# Editing an antibody Fv against a VapC ribonuclease

The target is a probable ribonuclease, VapC 2, from Alphaproteobacteria, and the sequence used may cover only one domain.

Target sequence: MVSDSALLDTNIIVDYLNSVPEGREEFERYGNPCISIVTWMEVLVGVPPHLAAATREFLNALNIVALDDAVAERAVALRQRHKMKLPE

The site spans two largely helical stretches of the target, T10 to S19 and E42 to F58, with a short loop at V47 and P48. The binder is an antibody Fv made of heavy-chain (HC) and light-chain (LC) variable domains.

Starting design: VH: QVQLLQGGAGLLKPSETLSLTCAVYGGSVGAYYWSWIRQPPGKGLEWIGEIAFLGHRNYNPSLESRISISVDTSKNQVFLRVRFVTAADTAVYFCSGGRFVGKVVAGLGIWGQGTMVTVSS VL: DIVMTQSPLSLPVTPGEPASISCRSSQSLLDSNGNTWLVWYLQKPGQAPHLLIYLASKRFSGVPGRFSGSGSGTDFTLKISRVEVEDVGVYYCMQMQGESPTFGQGTKLEIK

Predicted starting complex, target first:
């Protein structure tokens, strides 16, 4: 069942909410779409308060995964390949 | 390019129900949160209410008991109903949609042409 | 509700000159994440409003560079660096910080 799960990033969630075909396809490819708590926060940061409840309900219906060591190591490796600076 | 075409009856008697439609062309009704805004003749804009992602509704408290906003995804349309209208409800009514731009929700980026509604005395 | 107050209510200008429109909110529009939920619209004569500026300072797609927004907290300004005849109409600020969005009363920009 691991192949039916994926950790979706903020851009995919935003594209899904905007009904962008690529975002819909990526979101719907997996039976268990997951997001990190960081993605959860990033999406909600971009939403004004009068839309926050609706957006929160959508996000909370997804599987929200904690950052464990394996997830954290993957995030660090991805940033190093893209030469992105980690937040302090 | 997404376009909005508004329809519905424009002349009403007091106590009737105002029913307006907003048809979405060139895009999906699901891609936006939808607001209705009205403008009495010669006056400013008043936000009436919205229907957000996943169908959550939020209404102007002064109108809350009289209005409903809905979406029909099969028809790709947004609707407004205002019950028990009076002359004070005479206005141009606009439907409008907003969505994410980058990682933030921008304001209302697409607008219908407006529907003039007159409530006779 | 958050009250939005615009000044001036009427702004006659000469084409080619700058214009500045003020908007003040009764409560801060800065959220805890650093976003300032202030939007500007222009309603040209006989038309629906259209979006100019969001997040107080970001130009919406297709908006000419002569438009700029600034401000934080409760005090906001829309500037037009060189007014063109096509800029006439009524400018509205709107807040999205509260549970109910509200508009300012509008500033009518006219060519003198």
């Amino acid at each position: 069942m691991v192949s039916d799960s994926a950790l979706l990033d903020t851009n995919i969630i935003v594209d899904y909410l905007n009904s962008v075909p690529e975002g819909r396809e990526e979101f719907e490819r997996y039976g268990n779409p997951c997001i990190s708590i960081v993605t959860w926060m990033e999406v909600l940061v971009g939403v004004p308060p009068h839309l926050a409840a609706a957006t929160r309900e959508f996000l909370n219906a997804l599987n929200i995964v904690a950052l464990d060591d394996a997830v954290a190591e993957r995030a660090v490796a991805l940033r190093q390949r893209h030469k992105m600076k980690l937040p302090e | 390019q997404v376009q909005l075409l508004q329809g519905g009856a424009g002349l009403l008697k007091p106590s009737e129900t105002l029913s307006l439609t907003c048809a979405v062309y060139g895009g999906s009704v699901g891609a936006y949160y939808w607001s209705w805004i009205r403008q009495p003749p010669g006056k400013g804009l008043e936000w009436i209410g919205e229907i957000a992602f996943l169908g959550h509704r939020n209404y102007n408290p002064s109108l809350e008991s009289r209005i409903s906003i809905s979406v029909d995804t099969s028809k790709n349309q947004v609707f407004l109903r205002v019950r028990f209208v009076t002359a004070a409800d005479t206005a141009v009514y606009f439907c409008s949609g907003g969505r994410f731009v980058g990682k933030v929700v921008a304001g209302l980026g697409i607008w219908g042409q407006g529907t003039m509604v007159t409530v006779s005395s | 509700d958050i009250v939005m107050t615009q000044s001036p209510l009427s702004l006659p200008v000469t084409p080619g000159e700058p214009a500045s429109i003020s908007c003040r909110s009764s409560q801060s529009l800065l959220d805890s994440n650093g976003n300032t939920w202030l939007v500007w619209y222009l309603q040209k004569p006989g038309q629906a409003p259209h979006l100019l500026i969001y997040l107080a300072s970001k130009r919406f797609s297709g908006v000419p560079g002569r438009f700029s927004g600034s401000g934080s907290g409760t005090d906001f300004t829309l500037k037009i660096s060189r007014v063109e005849v096509e800029d006439v109409g009524v400018y509205y600020c709107m807040q999205m910080q509260g549970e109910s969005p509200t508009f300012g009363q509008g500033t009518k920009l006219e060519i003198k």

Numbering runs sequentially along each chain, and residues without an HC or LC label belong to the target. All structures and effects on binding are computed, and none has been tested experimentally. Each round makes one edit to the best design so far and is compared with it.

## Round 1: HC V105I

HC V105I outperforms the starting design in silico and is kept. In CDR-H3, the valine rests against V47 and P48 and forms a backbone-to-backbone hydrogen bond with G46. Isoleucine preserves all of this and also reaches L51, so its extra carbon probably fills out a hydrophobic patch.

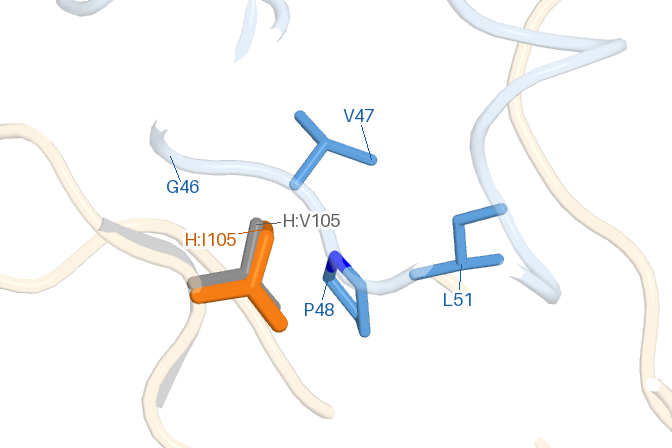
HC V105I near G46, V47, P48 and L51, with the old side chain gray, the new one orange and target residues blue. Each close-up shows one of several predicted models, with close polar atoms joined by dashes; the description keeps to bonds found in a majority of the models.

## Round 2: HC A52L

HC A52L underperforms in silico, so alanine stays. This CDR-H2 alanine only grazes L51 and A54, whereas leucine packs against both. However, neighboring HC F53 loses its contact with L17, suggesting that the added bulk displaces a useful interaction.

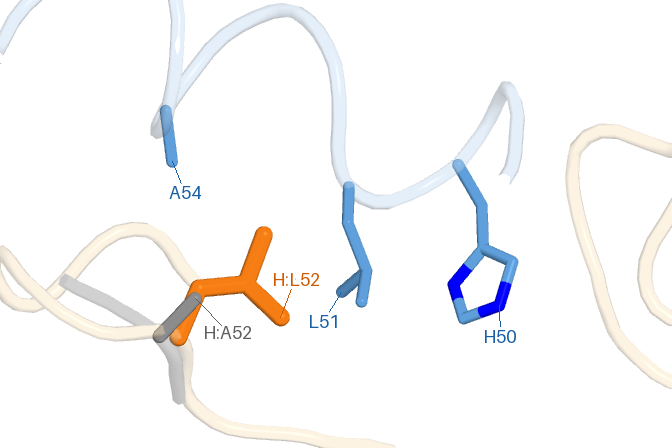
HC A52L beside H50, L51 and A54.

## Round 3: HC V104D

The design with HC V104D also underperforms and is dropped. Valine in CDR-H3 lies against G46, which aspartate hardly reaches. Contacts shift elsewhere too: CDR-H1 gains some, while HC K103 leaves T10 and LC W37 leaves P49. Glycine has no side chain to complement a charge, so a nonpolar neighbor plausibly suits it better.

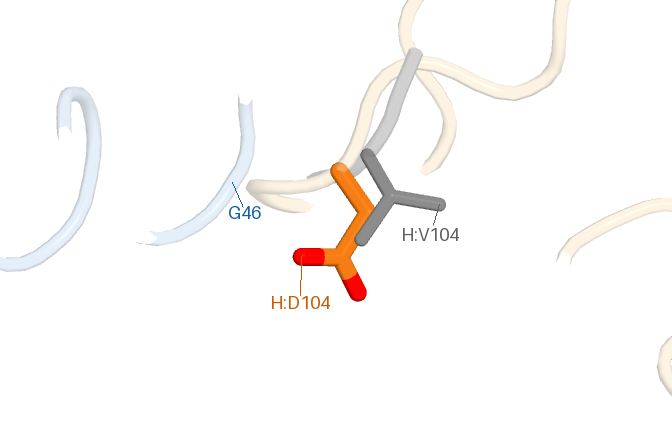
HC V104D next to G46.

## Round 4: LC M96E

LC M96E outperforms the best design so far in silico and joins HC V105I. Methionine in CDR-L3 contacts P48 and H50. Glutamate, of similar length, keeps both contacts and adds a hydrogen bond to H50. A carboxylate is a natural partner for histidine, which likely explains the gain.

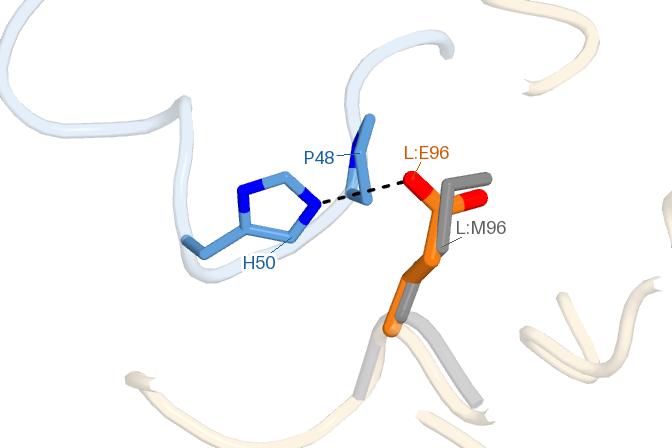
LC M96E with P48 and H50.

## Round 5: HC N58D

HC N58D makes no appreciable difference in silico and is not kept. Both side chains at this CDR-H2 position merely brush H50, so this acid seems too distant to pair with it. Nearby, HC F53 gains contact with A54 and HC H56 loses its hold on E57.

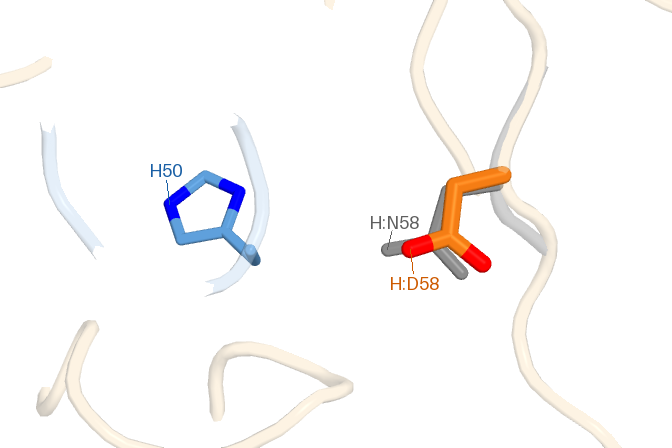
HC N58D near H50.

## Round 6: LC N33F

With LC N33F, the design performs about the same, and asparagine remains. This CDR-L1 residue sits against V45 before and after. An aromatic ring might seem a better match for valine, but it finds no additional partner.

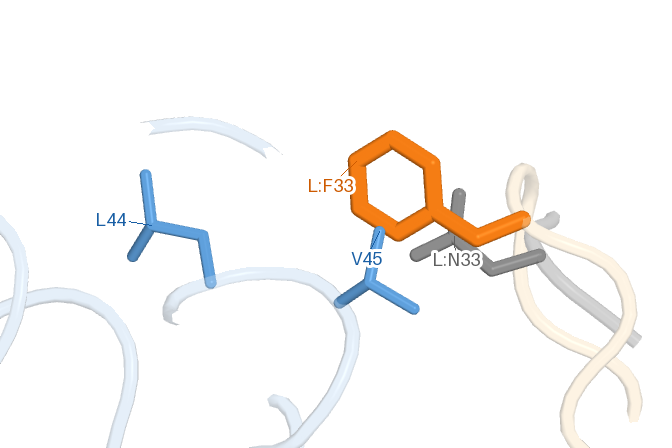
LC N33F alongside L44 and V45.

## Round 7: HC K103R

HC K103R comes out level with the best design so far and is set aside. The CDR-H3 lysine contacts T10 and forms a salt bridge with E42. Arginine does both and adds a hydrogen bond to N11, while CDR-H2 contacts shift as in round 5. Either positive side chain appears adequate here.

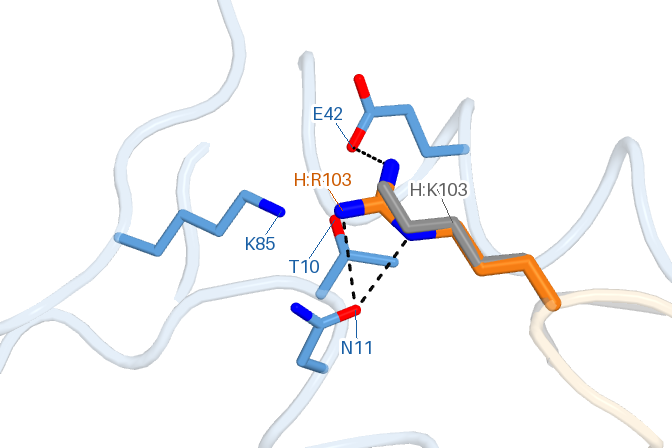
HC K103R among T10, N11, E42 and K85.

## Round 8: HC A31G

HC A31G outperforms in silico and is carried forward with HC V105I and LC M96E. Alanine in CDR-H1 has only glancing contact with L17, N18 and S19. Glycine instead hydrogen-bonds to S19 through its backbone. Removing the methyl group may let the loop approach more closely or adopt a shape that alanine disfavors.

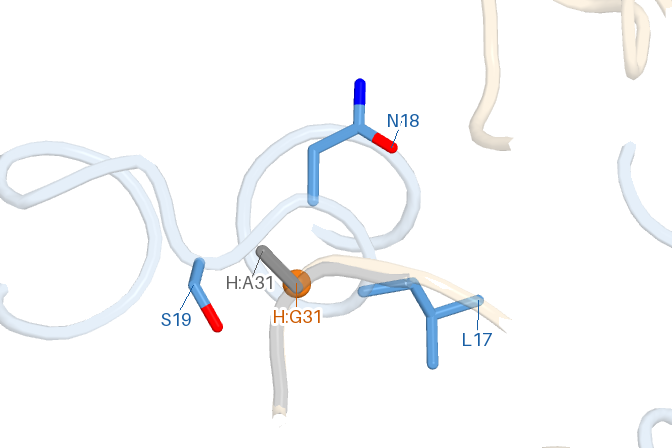
HC A31G beside L17, N18 and S19.

## Round 9: LC G98R

LC G98R leaves performance essentially unchanged and is not adopted. Glycine in CDR-L3 is at the fringe of H50, and arginine engages it no further. The long side chain apparently finds nothing to pair with.

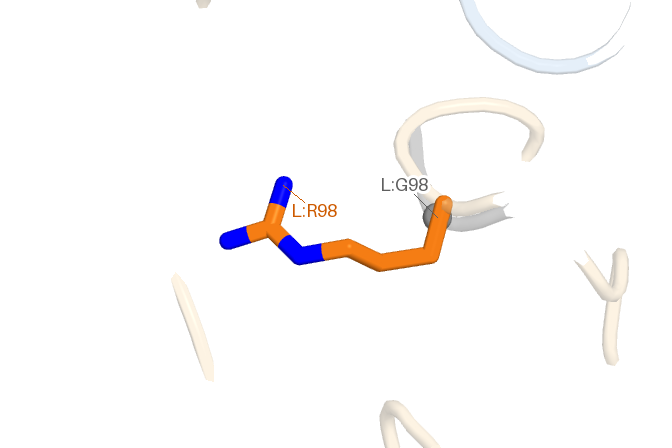
LC G98R, with no target residue close enough to be drawn.

## Round 10: LC Q97L

The result for LC Q97L is another tie, so glutamine stays. Both residues only skim P49 from CDR-L3. Swapping polar for nonpolar probably matters little with so little target surface in reach.

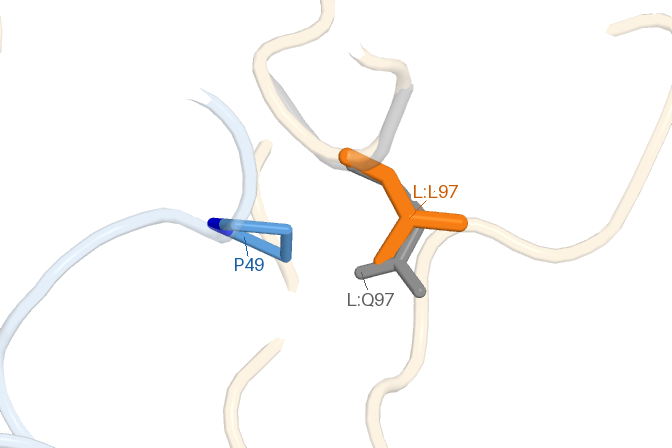
LC Q97L near P49.

## Round 11: HC R99N

HC R99N underperforms in silico and is discarded. The CDR-H3 arginine lies against N18 and hydrogen-bonds to its backbone. Asparagine can also donate hydrogen bonds, but seems too short to make this one and scarcely contacts N18. A backbone bond to S19 also passes from HC G30 to HC S28.

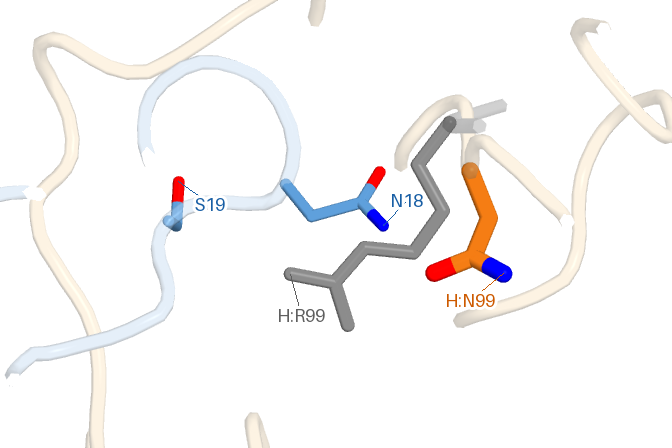
HC R99N with N18 and S19.

## Round 12: HC I105W

HC I105W underperforms the best design so far, which keeps its isoleucine. Tryptophan retains the G46 backbone bond and the contacts with P48 and L51, but loses V47. Although HC Y32 gains contacts, HC G30 and HC G31 lose their bonds to S19, and HC L54 leaves F58. The patch that accommodates one extra carbon seems unable to take a double ring without shifting the interface.

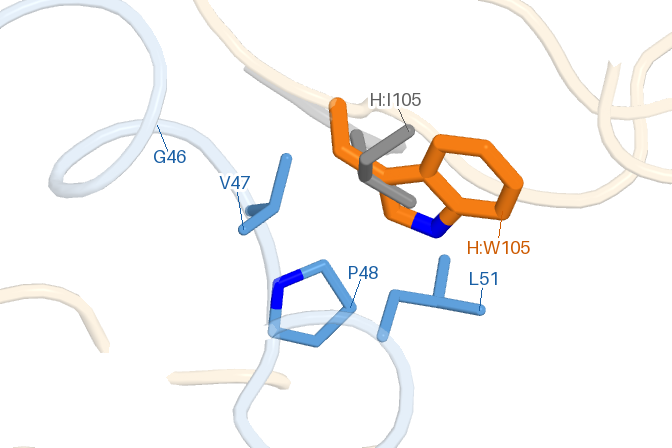
HC I105W against G46, V47, P48 and L51.

## Round 13: HC R99M

With HC R99M, the design underperforms and arginine is retained. Methionine is long and flexible, but cannot donate arginine's side-chain hydrogen bond and makes only marginal contact with N18. HC F100 picks up some packing on N18, and the S19 bond shifts as in round 11. A long side chain alone appears insufficient.

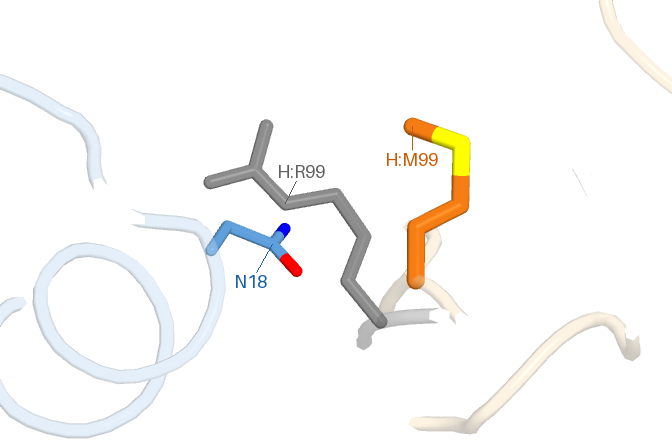
HC R99M near N18, with the old binder overlaid on the new pose.

## Round 14: HC F100Q

HC F100Q underperforms by a wide margin in silico and is dropped. This CDR-H3 phenylalanine touches V14, L17 and V47, bridging both stretches of the site. Glutamine keeps V14 and the backbone bond to N18, which it also packs against, but gives up L17 and V47. HC R99 loses N18 as well. The ring probably both fills a hydrophobic hollow and positions its neighbor.

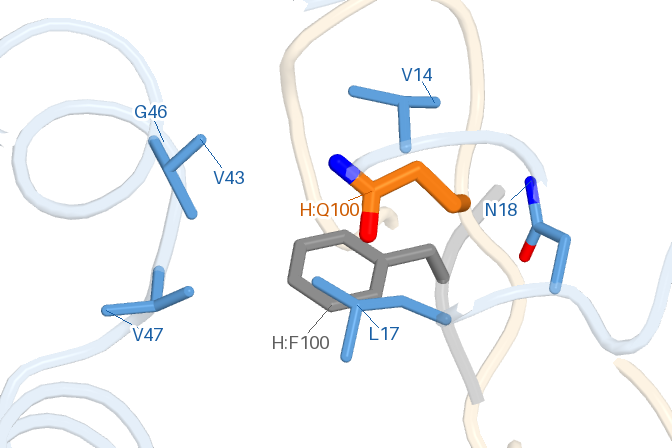
HC F100Q surrounded by V14, L17, N18, V43, G46 and V47.

## Round 15: HC R99T

HC R99T heavily underperforms the best design so far and is not kept. Short, branched threonine loses arginine's bond and packing at N18. HC S28 gains bonds to S19 and R24, but HC G30 and HC G31 both release S19, and HC E50 stops packing on H50. This broader disturbance may explain why threonine fares worse than asparagine or methionine.

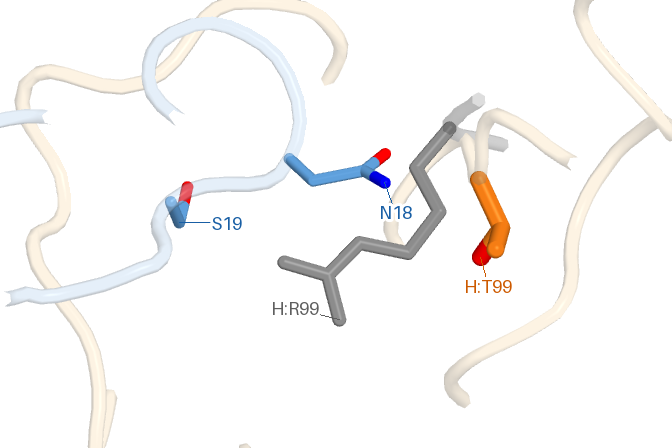
HC R99T beside N18 and S19.

## Round 16: LC N33L

LC N33L performs on a par with the best design so far and is left out. Like asparagine and phenylalanine, leucine rests on V45, so this CDR-L1 position seems tolerant. The bond from HC G30 to S19 disappears without an evident cost.

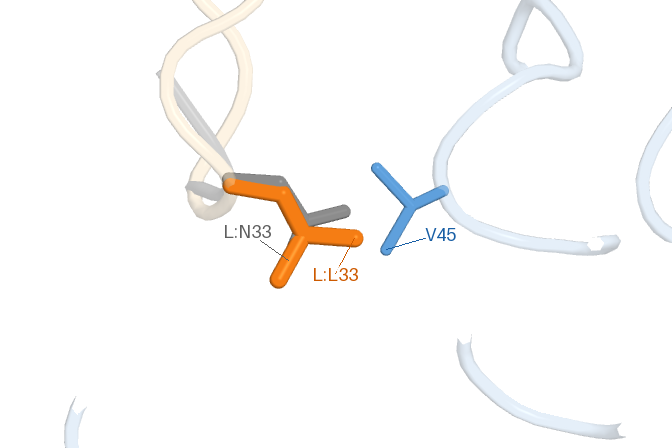
LC N33L next to V45, with the old binder overlaid on the new pose.

## Round 17: LC P101I

Little changes in silico with LC P101I, and proline stays. Both residues pack against H50 from CDR-L3, and the edit brings HC Y33 into contact with it too. Either nonpolar side chain seems to support the histidine adequately.

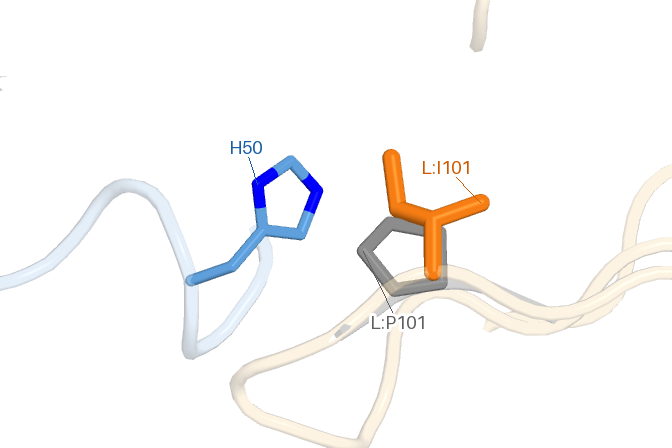
LC P101I by H50, with the old binder superimposed on the new pose.

## Round 18: HC S28L

HC S28L gives a comparable result and is not adopted. Serine in CDR-H1 just grazes S19, whereas leucine packs against it. Covering a small polar residue with a hydrophobic one probably offers little reward.

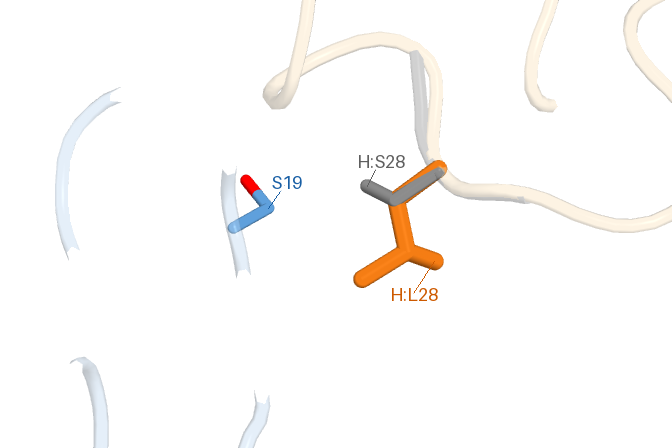
HC S28L near S19, with the old binder overlaid on the new pose.

## The resulting design

The best design overall comes from round 8 and combines HC V105I, LC M96E and HC A31G. It far outperforms the starting design in silico, and its interface is predicted with confidence.

Final design: VH: QVQLLQGGAGLLKPSETLSLTCAVYGGSVGGYYWSWIRQPPGKGLEWIGEIAFLGHRNYNPSLESRISISVDTSKNQVFLRVRFVTAADTAVYFCSGGRFVGKVIAGLGIWGQGTMVTVSS VL: DIVMTQSPLSLPVTPGEPASISCRSSQSLLDSNGNTWLVWYLQKPGQAPHLLIYLASKRFSGVPGRFSGSGSGTDFTLKISRVEVEDVGVYYCMQEQGESPTFGQGTKLEIK

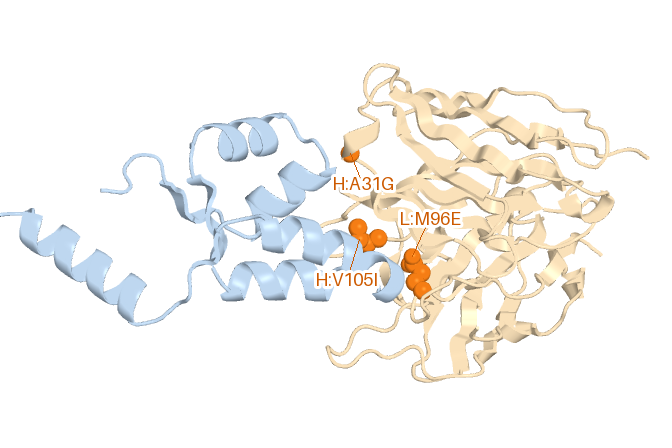
The final complex, with the target pale blue, the binder pale orange and side chains that differ from the start as orange spheres.

## What this target wants from a binder

The predictions favor a hydrophobic center supplied by CDR-H3: phenylalanine at HC 100 against V14, L17 and V47, valine at HC 104 over G46, and isoleucine at HC 105 across V47, P48 and L51. HC Y33, HC F53, HC L54 and LC W37 add packing around it, though none was edited.

Around that center, the models favor well-placed hydrogen bonds. Arginine at HC 99 reaches the N18 backbone, glycine at HC 31 bonds to S19, and glutamate at LC 96 joins HC E50 in bonding to H50. Lysine and arginine serve equally well at HC 103, opposite E42.

The predictions argue against replacing HC R99, putting polar side chains at HC 100 or HC 104, enlarging HC A52, or going as large as tryptophan at HC 105. The edits tried at HC 28, HC 58, LC 33, LC 97, LC 98 and LC 101 are tolerated but bring no predicted gain in binding.